User: The target is a PIN domain nuclease from an Electrothrix toxin-antitoxin system.

Target sequence: MLLLDTCALLMLAGRREDIPDKVIKKLTAQADELFISTISSFEIVLKNRLGKLGLPMSAEEWYCKAVEGYAIEEIPVSSAIAMKSASLPFLHKDPCDRIIIATALEHRMPIITADQIIPQYAGIKVIW

Starting minibinder: GVDLASMTLEELVELYNALMDFYLKNPGDGLSEIFRALLGEDLKTDEEMAAALRRILKIIRRRARAQ

The predicted pose of the binder on its target:
């Protein structure tokens, strides 16, 4: 079971060459069960609306097609996850990334991410 | 249609990735033609295309475990 951060989904879907070969093989050929926090849908739509992320269709349509096509299971942001994200050490300040970290801790999942701060959290395993 | 059972695991993964690339990069009209050309299936809706992609992924998972 592998949790994608928002950037990892965007790379998988549009820039697979930016993902290390060993990681891309886990994501596509051996197809471990893939998960994503629903907070990533918020982040994608918001960045697209702000002009910071270009997509070839509406952000809502793109996200739904990516999740369905890659057979990604969504994890909702529960109150437990929200409260855990608020309690994390202040290494990462981005609320969306803190929710993804808390999701990984709650479900005991490795995170697929290129982020350099996320591996610094106790109890987090990063695959990259 | 295309005989998925005769394809190697590497060929299945390449087909899946190619279809996903078209599926996510092409808004609208050309997708049915692409899926027909690559899969031999006449698929009209995003839901049908997603289902086809998931069928290929299930075969990939079964083959990967059998190795």
């Amino acid at each position: 079971m592998l949790l994608l951060d928002t950037c990892a989904l965007l790379m998988l879907a549009g820039r697979r060459e930016d993902i290390p070969d060993k990681v891309i093989k886990k994501l596509t050929a051996q197809a471990d069960e893939l998960f994503i926090s629903t907070i990533s849908s918020f982040e994608i739509v918001l960045k697209n609306r702000l002009g910071k992320l270009g997509l070839p269709m509406s952000a809502e349509e793109w996200y739904c097609k990516a999740v369905e096509g890659y057979a990604i299971e969504e994890i909702p942001v529960s109150s437990a996850i929200a409260m855990k994200s608020a309690s994390l050490p202040f290494l990462h300040k981005d609320p969306c990334d803190r929710i993804i970290i808390a999701t990984a801790l709650e479900h005991r999942m490795p995170i697929i991410t290129a982020d350099q701060i996320i591996p610094q959290y106790a109890g987090i395993k990063v695959i990259w | 249609g295309v005989d998925l059972a005769s394809m190697t695991l590497e060929e299945l993964v390449e087909l899946y990735n190619a279809l996903m690339d078209f599926y996510l990069k092409n808004p609208g009209d050309g997708l049915s033609e692409i899926f027909r050309a690559l899969l031999g299936e006449d698929l009209k809706t995003d839901e049908e295309m997603a289902a086809a992609l998931r069928r290929i992924l299930k075969i990939i998972r079964r083959r990967a475990r059998a190795q």

All structures and binding effects discussed here are computed predictions, not laboratory measurements.

In the first round, what happens when the binder's Tyr23 goes to Ser and Arg54 to Lys?

Expert: Computed binding goes down sharply from the starting design. Ser23, in helix 1, keeps the backbone hydrogen bond to target Lys65 but lacks the ring that lay against that lysine. In helix 3, Arg54 hydrogen-bonded to the backbone of target Glu68 and touched Ala71, whereas Lys54 only rests against Glu68. Either loss could matter.

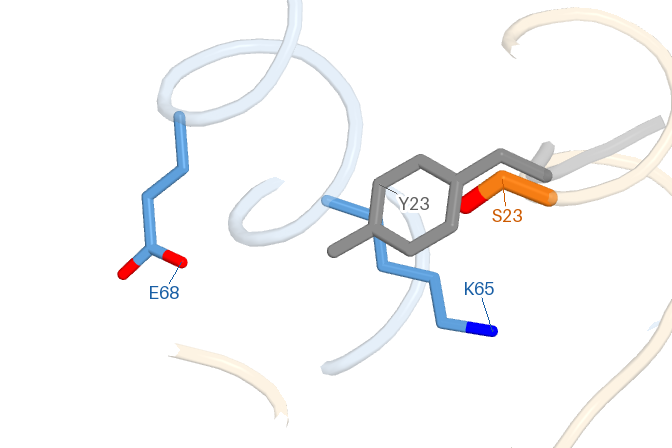
Tyr23 to Ser, with the old side chain gray, the new one orange, and target Lys65 and Glu68 blue. Throughout, dashed lines are the polar contacts of just the one model drawn; the description keeps to bonds found in a majority of the models.

User: Back on the starting design, what about Leu24 to Lys and Leu53 to Met?

Expert: This is expected to be a much weaker binder, with no reliable placement on the target. Leu24, in helix 1, sat against target Ala13, Lys65 and Ala66, while Leu53, in helix 3, only grazed Gly69. Lysine plausibly fits badly in a largely nonpolar site that suits leucine, though its effect is not isolated.

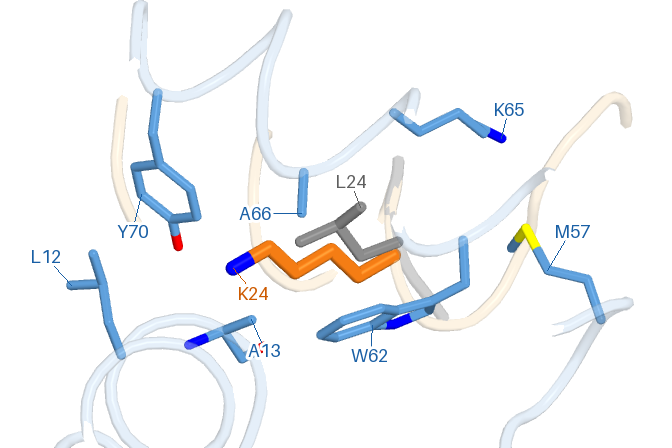
Leu24 to Lys, overlaid on the earlier pose near target Ala13, Trp62, Lys65 and Ala66.

User: And Tyr23 to Asp with Asp46 to Glu?

Expert: The pair is predicted to impair binding severely. Originally both residues met target Lys65, Tyr23 with its ring and backbone, and Asp46, in helix 3, through a salt bridge. Losing the ring may again be costly, but the variant's position is too uncertain to show new contacts.

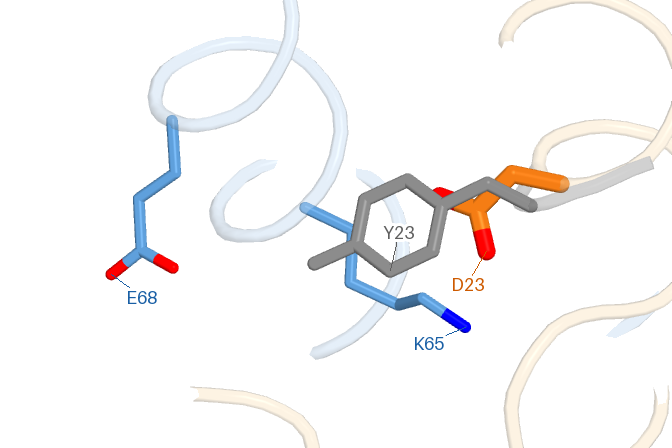
Tyr23 to Asp, overlaid on the earlier pose beside target Lys65 and Glu68.

User: How do Val13 to Glu, Asn17 to Glu, Asp46 to Glu and Leu57 to Lys fare together?

Expert: They are expected to reduce affinity relative to the start. In helix 1, Glu13 leans on target Ala29, and Glu17 trades contact with target Arg16 for a hydrogen bond to Thr28. In helix 3, Glu46 keeps the salt bridge and Lys57 bonds to the backbone of target Leu27, but Arg54 loses its bond to Glu68. The new contacts may not repay the cost of drawing charged groups out of water.

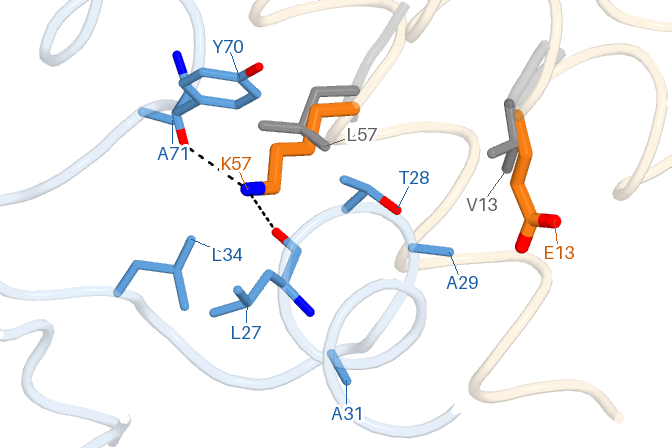
Leu57 to Lys and Val13 to Glu, near target Leu27, Thr28 and Ala29.

User: What about Ser6 to Ala and Tyr23 to Phe?

Expert: Computed binding goes up, making this the best design so far. Binder position 6, in a loop, has no lasting target contact either way. Phe23 keeps tyrosine's packing and backbone hydrogen bond with target Lys65. The hydroxyl therefore seems dispensable, but the unchanged contacts do not explain the gain.

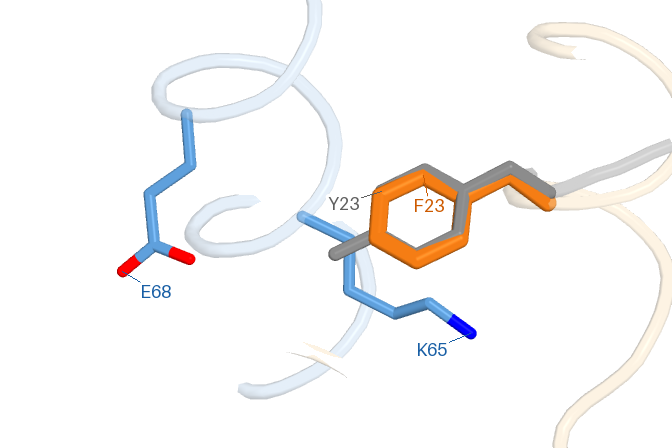
Tyr23 to Phe, beside target Lys65 and Glu68.

User: With those carried forward, what do Ala5 to Ser and Asp46 to Asn do?

Expert: Computed binding stays about level, so neither is kept. The binder's loop residue 5 makes no steady target contact. Asn46 still touches target Lys65 and gives up the salt bridge, but replaces a close approach of like charges at target Glu61 with a hydrogen bond. These effects may roughly cancel.

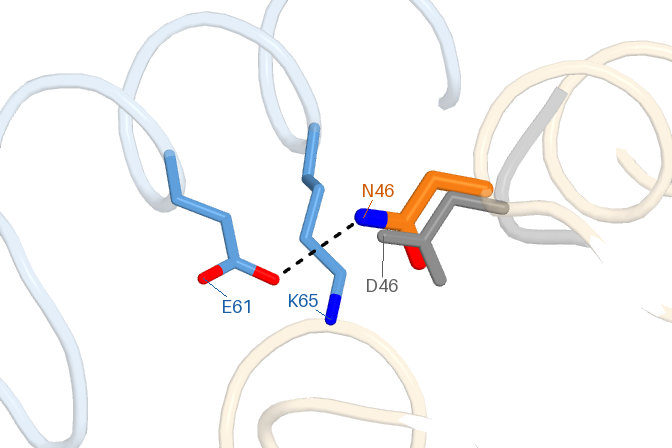
Asp46 to Asn, with target Glu61 and Lys65.

User: What happens with Met20 to Leu, Lys25 to Met, Pro27 to Leu and Arg54 to Trp?

Expert: The result is expected to be a far weaker binder than the best design so far. Leu20 still covers target Gly69 and Tyr70, Met25 remains peripheral, and Leu27 loses the loop proline's faint contacts. Trp54 touches target Ala71 but lacks arginine's hydrogen bond to Glu68. Binder Asn26 also loses its backbone bond to Lys65, and Ile60 its contact with Ala29, so the damage may be cumulative.

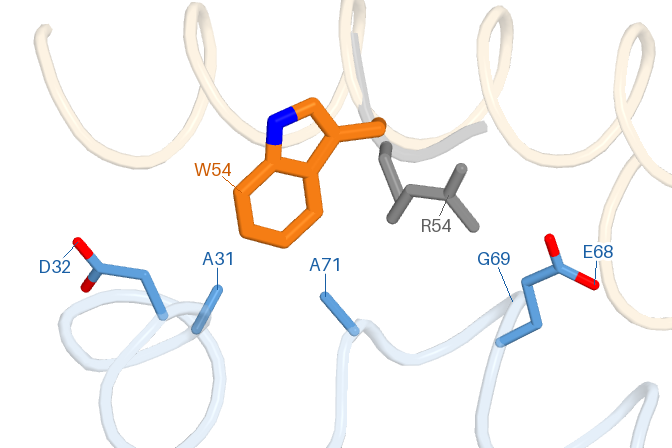
Arg54 to Trp, near target Glu68, Gly69 and Ala71.

User: And Tyr16 to Asn, Leu53 to Ile, Ile60 to Leu and Arg61 to Gln?

Expert: These are expected to reduce affinity greatly, and no dependable complex emerges. Tyr16, in helix 1, lay against target Tyr70 and bonded to the backbone of Gly69. The helix 3 residues Leu53, Ile60 and Arg61 met target Gly69, Ala29 and Ala31, respectively. With both helices altered, no single mutation can be blamed.

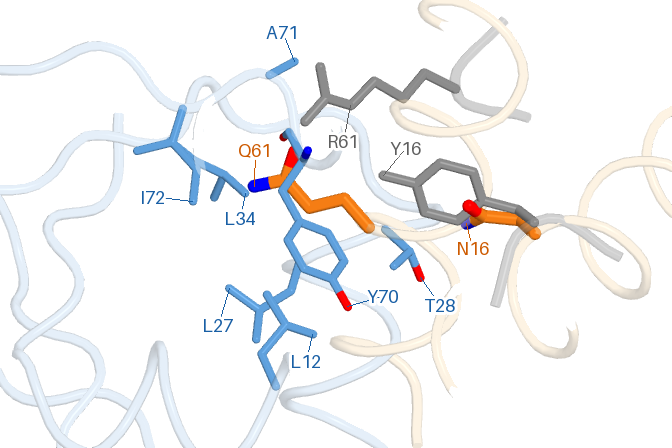
Arg61 to Gln and Tyr16 to Asn, overlaid on the earlier pose near target Leu27, Thr28 and Tyr70.

User: What about Asp21 to Glu with Arg61 to Asn?

Expert: They are predicted to impair binding. Asp21, in helix 1, formed a salt bridge with target Arg16 that Glu21 does not, suggesting that length matters as well as charge. The short Asn61 only brushes target Ala31, where arginine rested. Other contacts shift: binder Asn17 bonds to Arg16 and binder Arg65 pairs with Glu33, while Ile60 and Ala64 leave target Ala29.

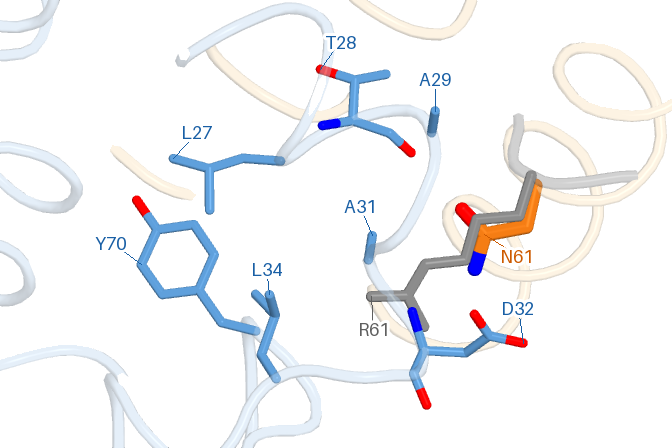
Arg61 to Asn, near target Thr28, Ala29, Ala31 and Asp32.

User: How does a round with Leu24 to Arg and Ala64 to Glu turn out?

Expert: Computed binding goes down steeply, leaving the binder's placement unresolved. Leu24 nestled among target Ala13, Trp62, Lys65 and Ala66, and Ala64, in helix 3, sat against target Ala29. Both mutations put a larger, charged group at a nonpolar contact, which probably disrupts the fit.

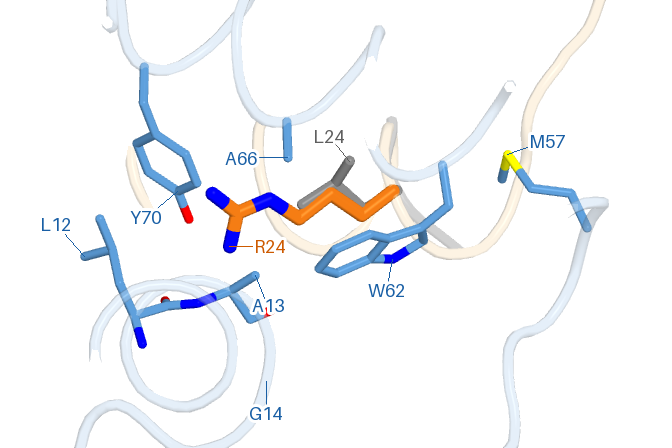
Leu24 to Arg, overlaid on the earlier pose near target Ala13, Trp62 and Ala66.

User: What of Arg54 to Tyr, Arg61 to Ser, Ala64 to Asn and Arg65 to Asp?

Expert: This variant is expected to be a much weaker binder, and its contacts cannot be trusted. Binder Arg54 and Arg65 had bonded to the target backbone at Glu68 and Ala31, while Arg61 and Ala64 touched Ala31 and Ala29. Stripping helix 3 of these arginines removes long hydrogen-bond donors and positive charge near acidic target residues, a plausible cause.

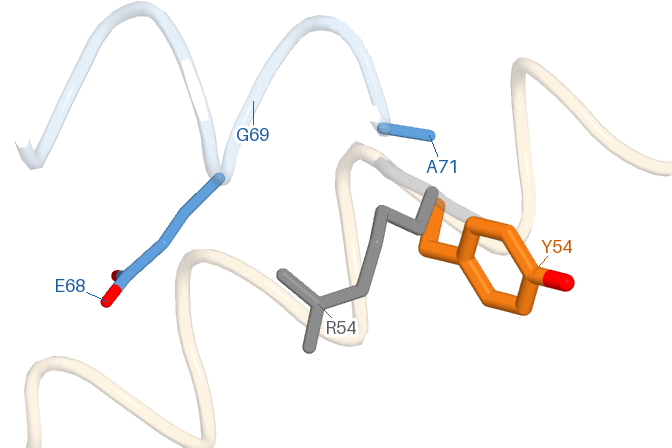
Arg54 to Tyr, overlaid on the earlier pose beside target Glu68, Gly69 and Ala71.

User: And Phe23 to Met with Leu24 to Tyr?

Expert: They are predicted to impair binding heavily, with no convincing bound arrangement. Methionine removes the flat ring that lay on target Lys65, and tyrosine may be too bulky for leucine's place between target Ala13, Trp62 and Ala66. Shape seems to matter here as well as hydrophobicity.

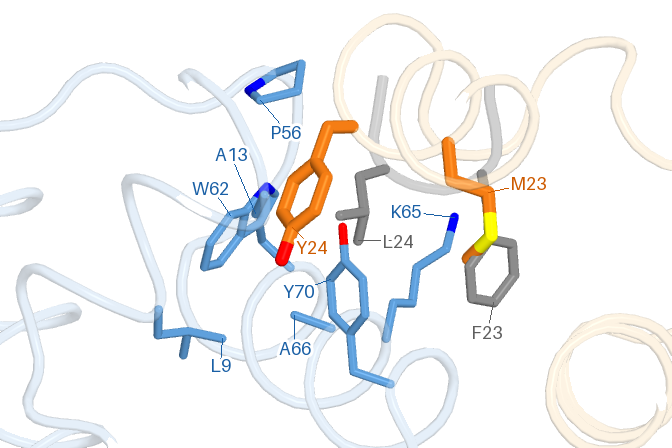
Leu24 to Tyr and Phe23 to Met, overlaid on the earlier pose near target Ala13, Trp62 and Lys65.

User: What do Phe23 to Tyr and Asp46 to Glu do?

Expert: Computed binding goes down. Both residues keep their interactions with target Lys65, and Glu46 remains near the like charge of target Glu61. Binder Leu57 gains contact with Tyr70 while Ile60 loses Ala29. The result fits a preference for Phe23, but the contacts offer no clear explanation.

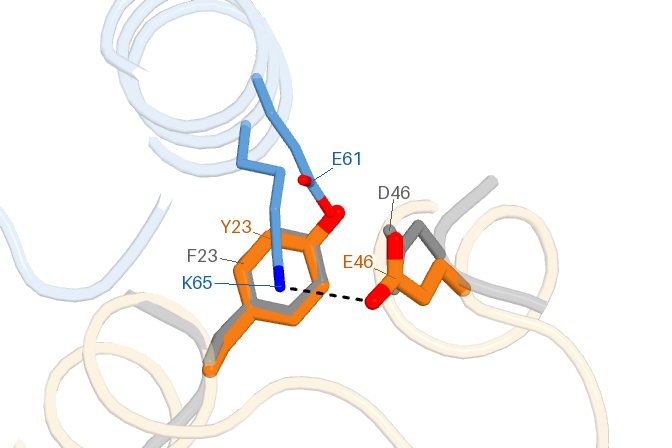
Asp46 to Glu and Phe23 to Tyr, with target Glu61 and Lys65.

User: How about Leu57 to Pro and Ile60 to Phe?

Expert: The pair is expected to reduce affinity drastically, and the binder finds no well-defined position. Leu57 and Ile60 rested on target Thr28 and Ala29. Proline cannot donate a backbone hydrogen bond and may distort helix 3, while phenylalanine could crowd the surface.

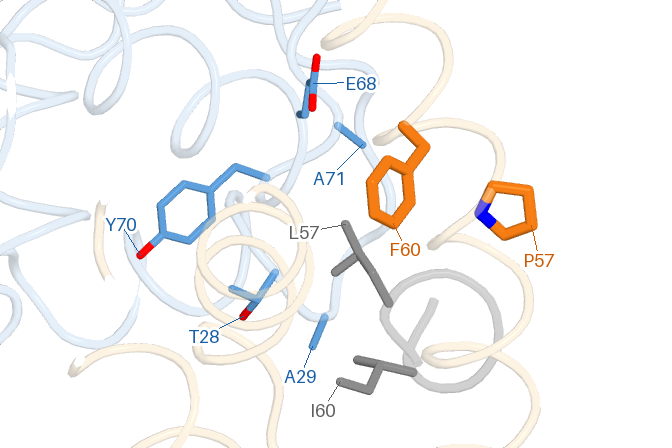
Ile60 to Phe and Leu57 to Pro, overlaid on the earlier pose near target Thr28, Ala29 and Tyr70.

User: What happens with Lys25 to Arg and Pro27 to Ser?

Expert: They are predicted to improve binding, and this becomes the best design so far. Arg25, at the end of helix 1, skims target Pro56 and Met57 as lysine did, and now Gly14 too. Ser27 lightly touches target Met57, Glu61 and Lys65. Replacing proline might let the loop settle differently, but such faint contacts leave the cause open.

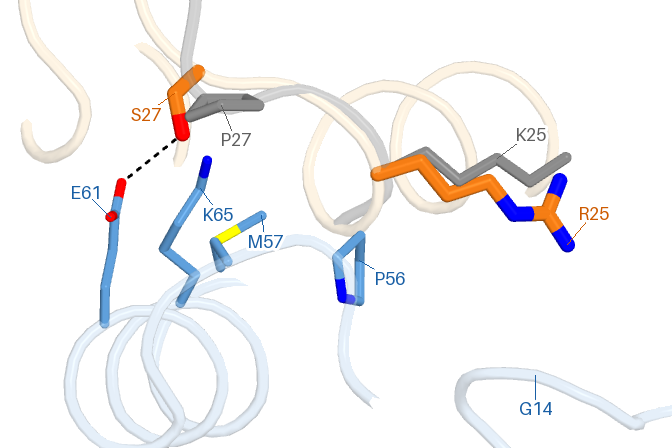
Pro27 to Ser and Lys25 to Arg, near target Gly14, Pro56, Met57 and Glu61.

User: Building on that, what about Phe23 to Leu and Arg61 to Tyr?

Expert: Computed binding goes down by a wide margin. Leu23 still touches target Lys65 but loses the backbone hydrogen bond, and binder Asp46 loses both its packing and its salt bridge there. Tyr61 trades arginine's contact with target Ala31 and backbone bond to Asp32 for packing around Ala29 to Glu33 and a bond to Glu33. That apparently cannot offset the looser hold on Lys65.

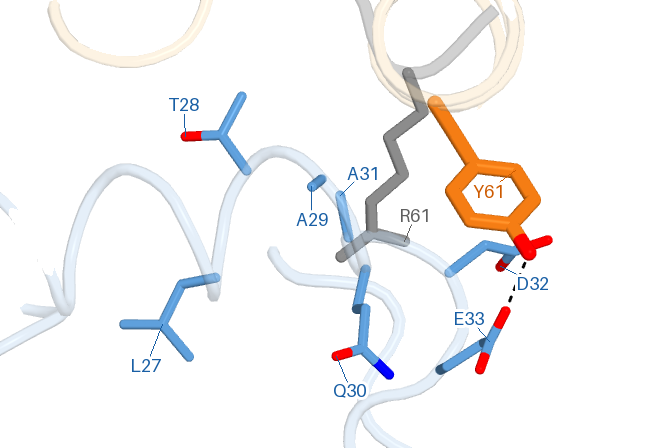
Arg61 to Tyr, near target Ala29, Gln30, Asp32 and Glu33.

User: And Tyr16 to Phe, Phe22 to His, Asn26 to Ile and Asp46 to Asn?

Expert: This is expected to be a stronger binder than the best design so far, and all four are kept. Phe16 stays on target Tyr70 without the hydrogen bond to Gly69. Binder position 22 has no steady contact, and Ile26 retains the backbone bond to target Lys65. Asn46 again exchanges its salt bridge for a hydrogen bond to target Glu61. Binder Leu24, Leu57 and Arg61 gain packing on Trp62, Tyr70 and Ala29, respectively. Since the earlier round with Asn46 changed little, the gain may depend on the other mutations or the combination.

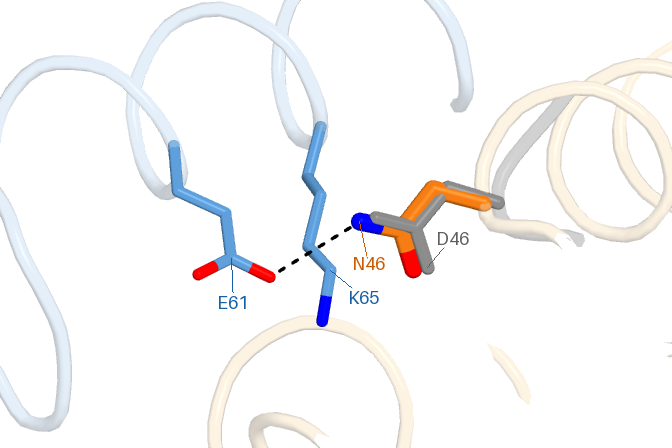
Asp46 to Asn, beside target Glu61 and Lys65.

User: Which design is best overall?

Expert: That latest one, which is expected to be a far stronger binder than the start. It carries Ser6 to Ala, Tyr16 to Phe, Phe22 to His, Tyr23 to Phe, Lys25 to Arg, Asn26 to Ile, Pro27 to Ser and Asp46 to Asn, and its interface is predicted with confidence.

Final sequence: GVDLAAMTLEELVELFNALMDHFLRISGDGLSEIFRALLGEDLKTNEEMAAALRRILKIIRRRARAQ

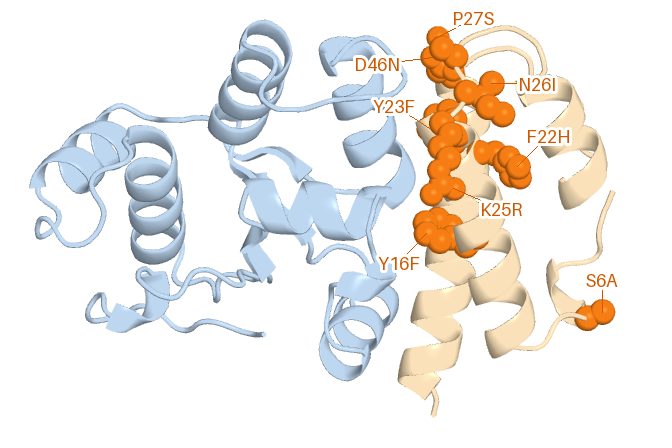
The final complex, with the target pale blue, the binder pale orange and side chains that differ from the start as orange spheres.

User: What does this target want from a binder?

Expert: The predictions favor a closely fitted nonpolar face on helix 1: Phe16 and Met20 against target Tyr70, an aromatic ring at 23 along target Lys65, and Leu24 among target Ala13, Trp62 and Ala66. At the edges, they favor the short acid Asp21 opposite target Arg16, and accommodate neutral, polar Ser27 and Asn46 bonding to target Glu61. The binder's backbone at 23 and 26 also holds Lys65.

On helix 3, they favor arginines at 54 and 61 that reach the target backbone, with nonpolar Leu53, Leu57 and Ala64 on target Gly69, Tyr70 and Ala29.

They disfavor charged or bulky residues at binder position 24, nonaromatic ones at 16 or 23, glutamate at 21 or 46, replacement of those arginines, and proline within helix 3. Because every round combines mutations, each of these preferences remains an inference.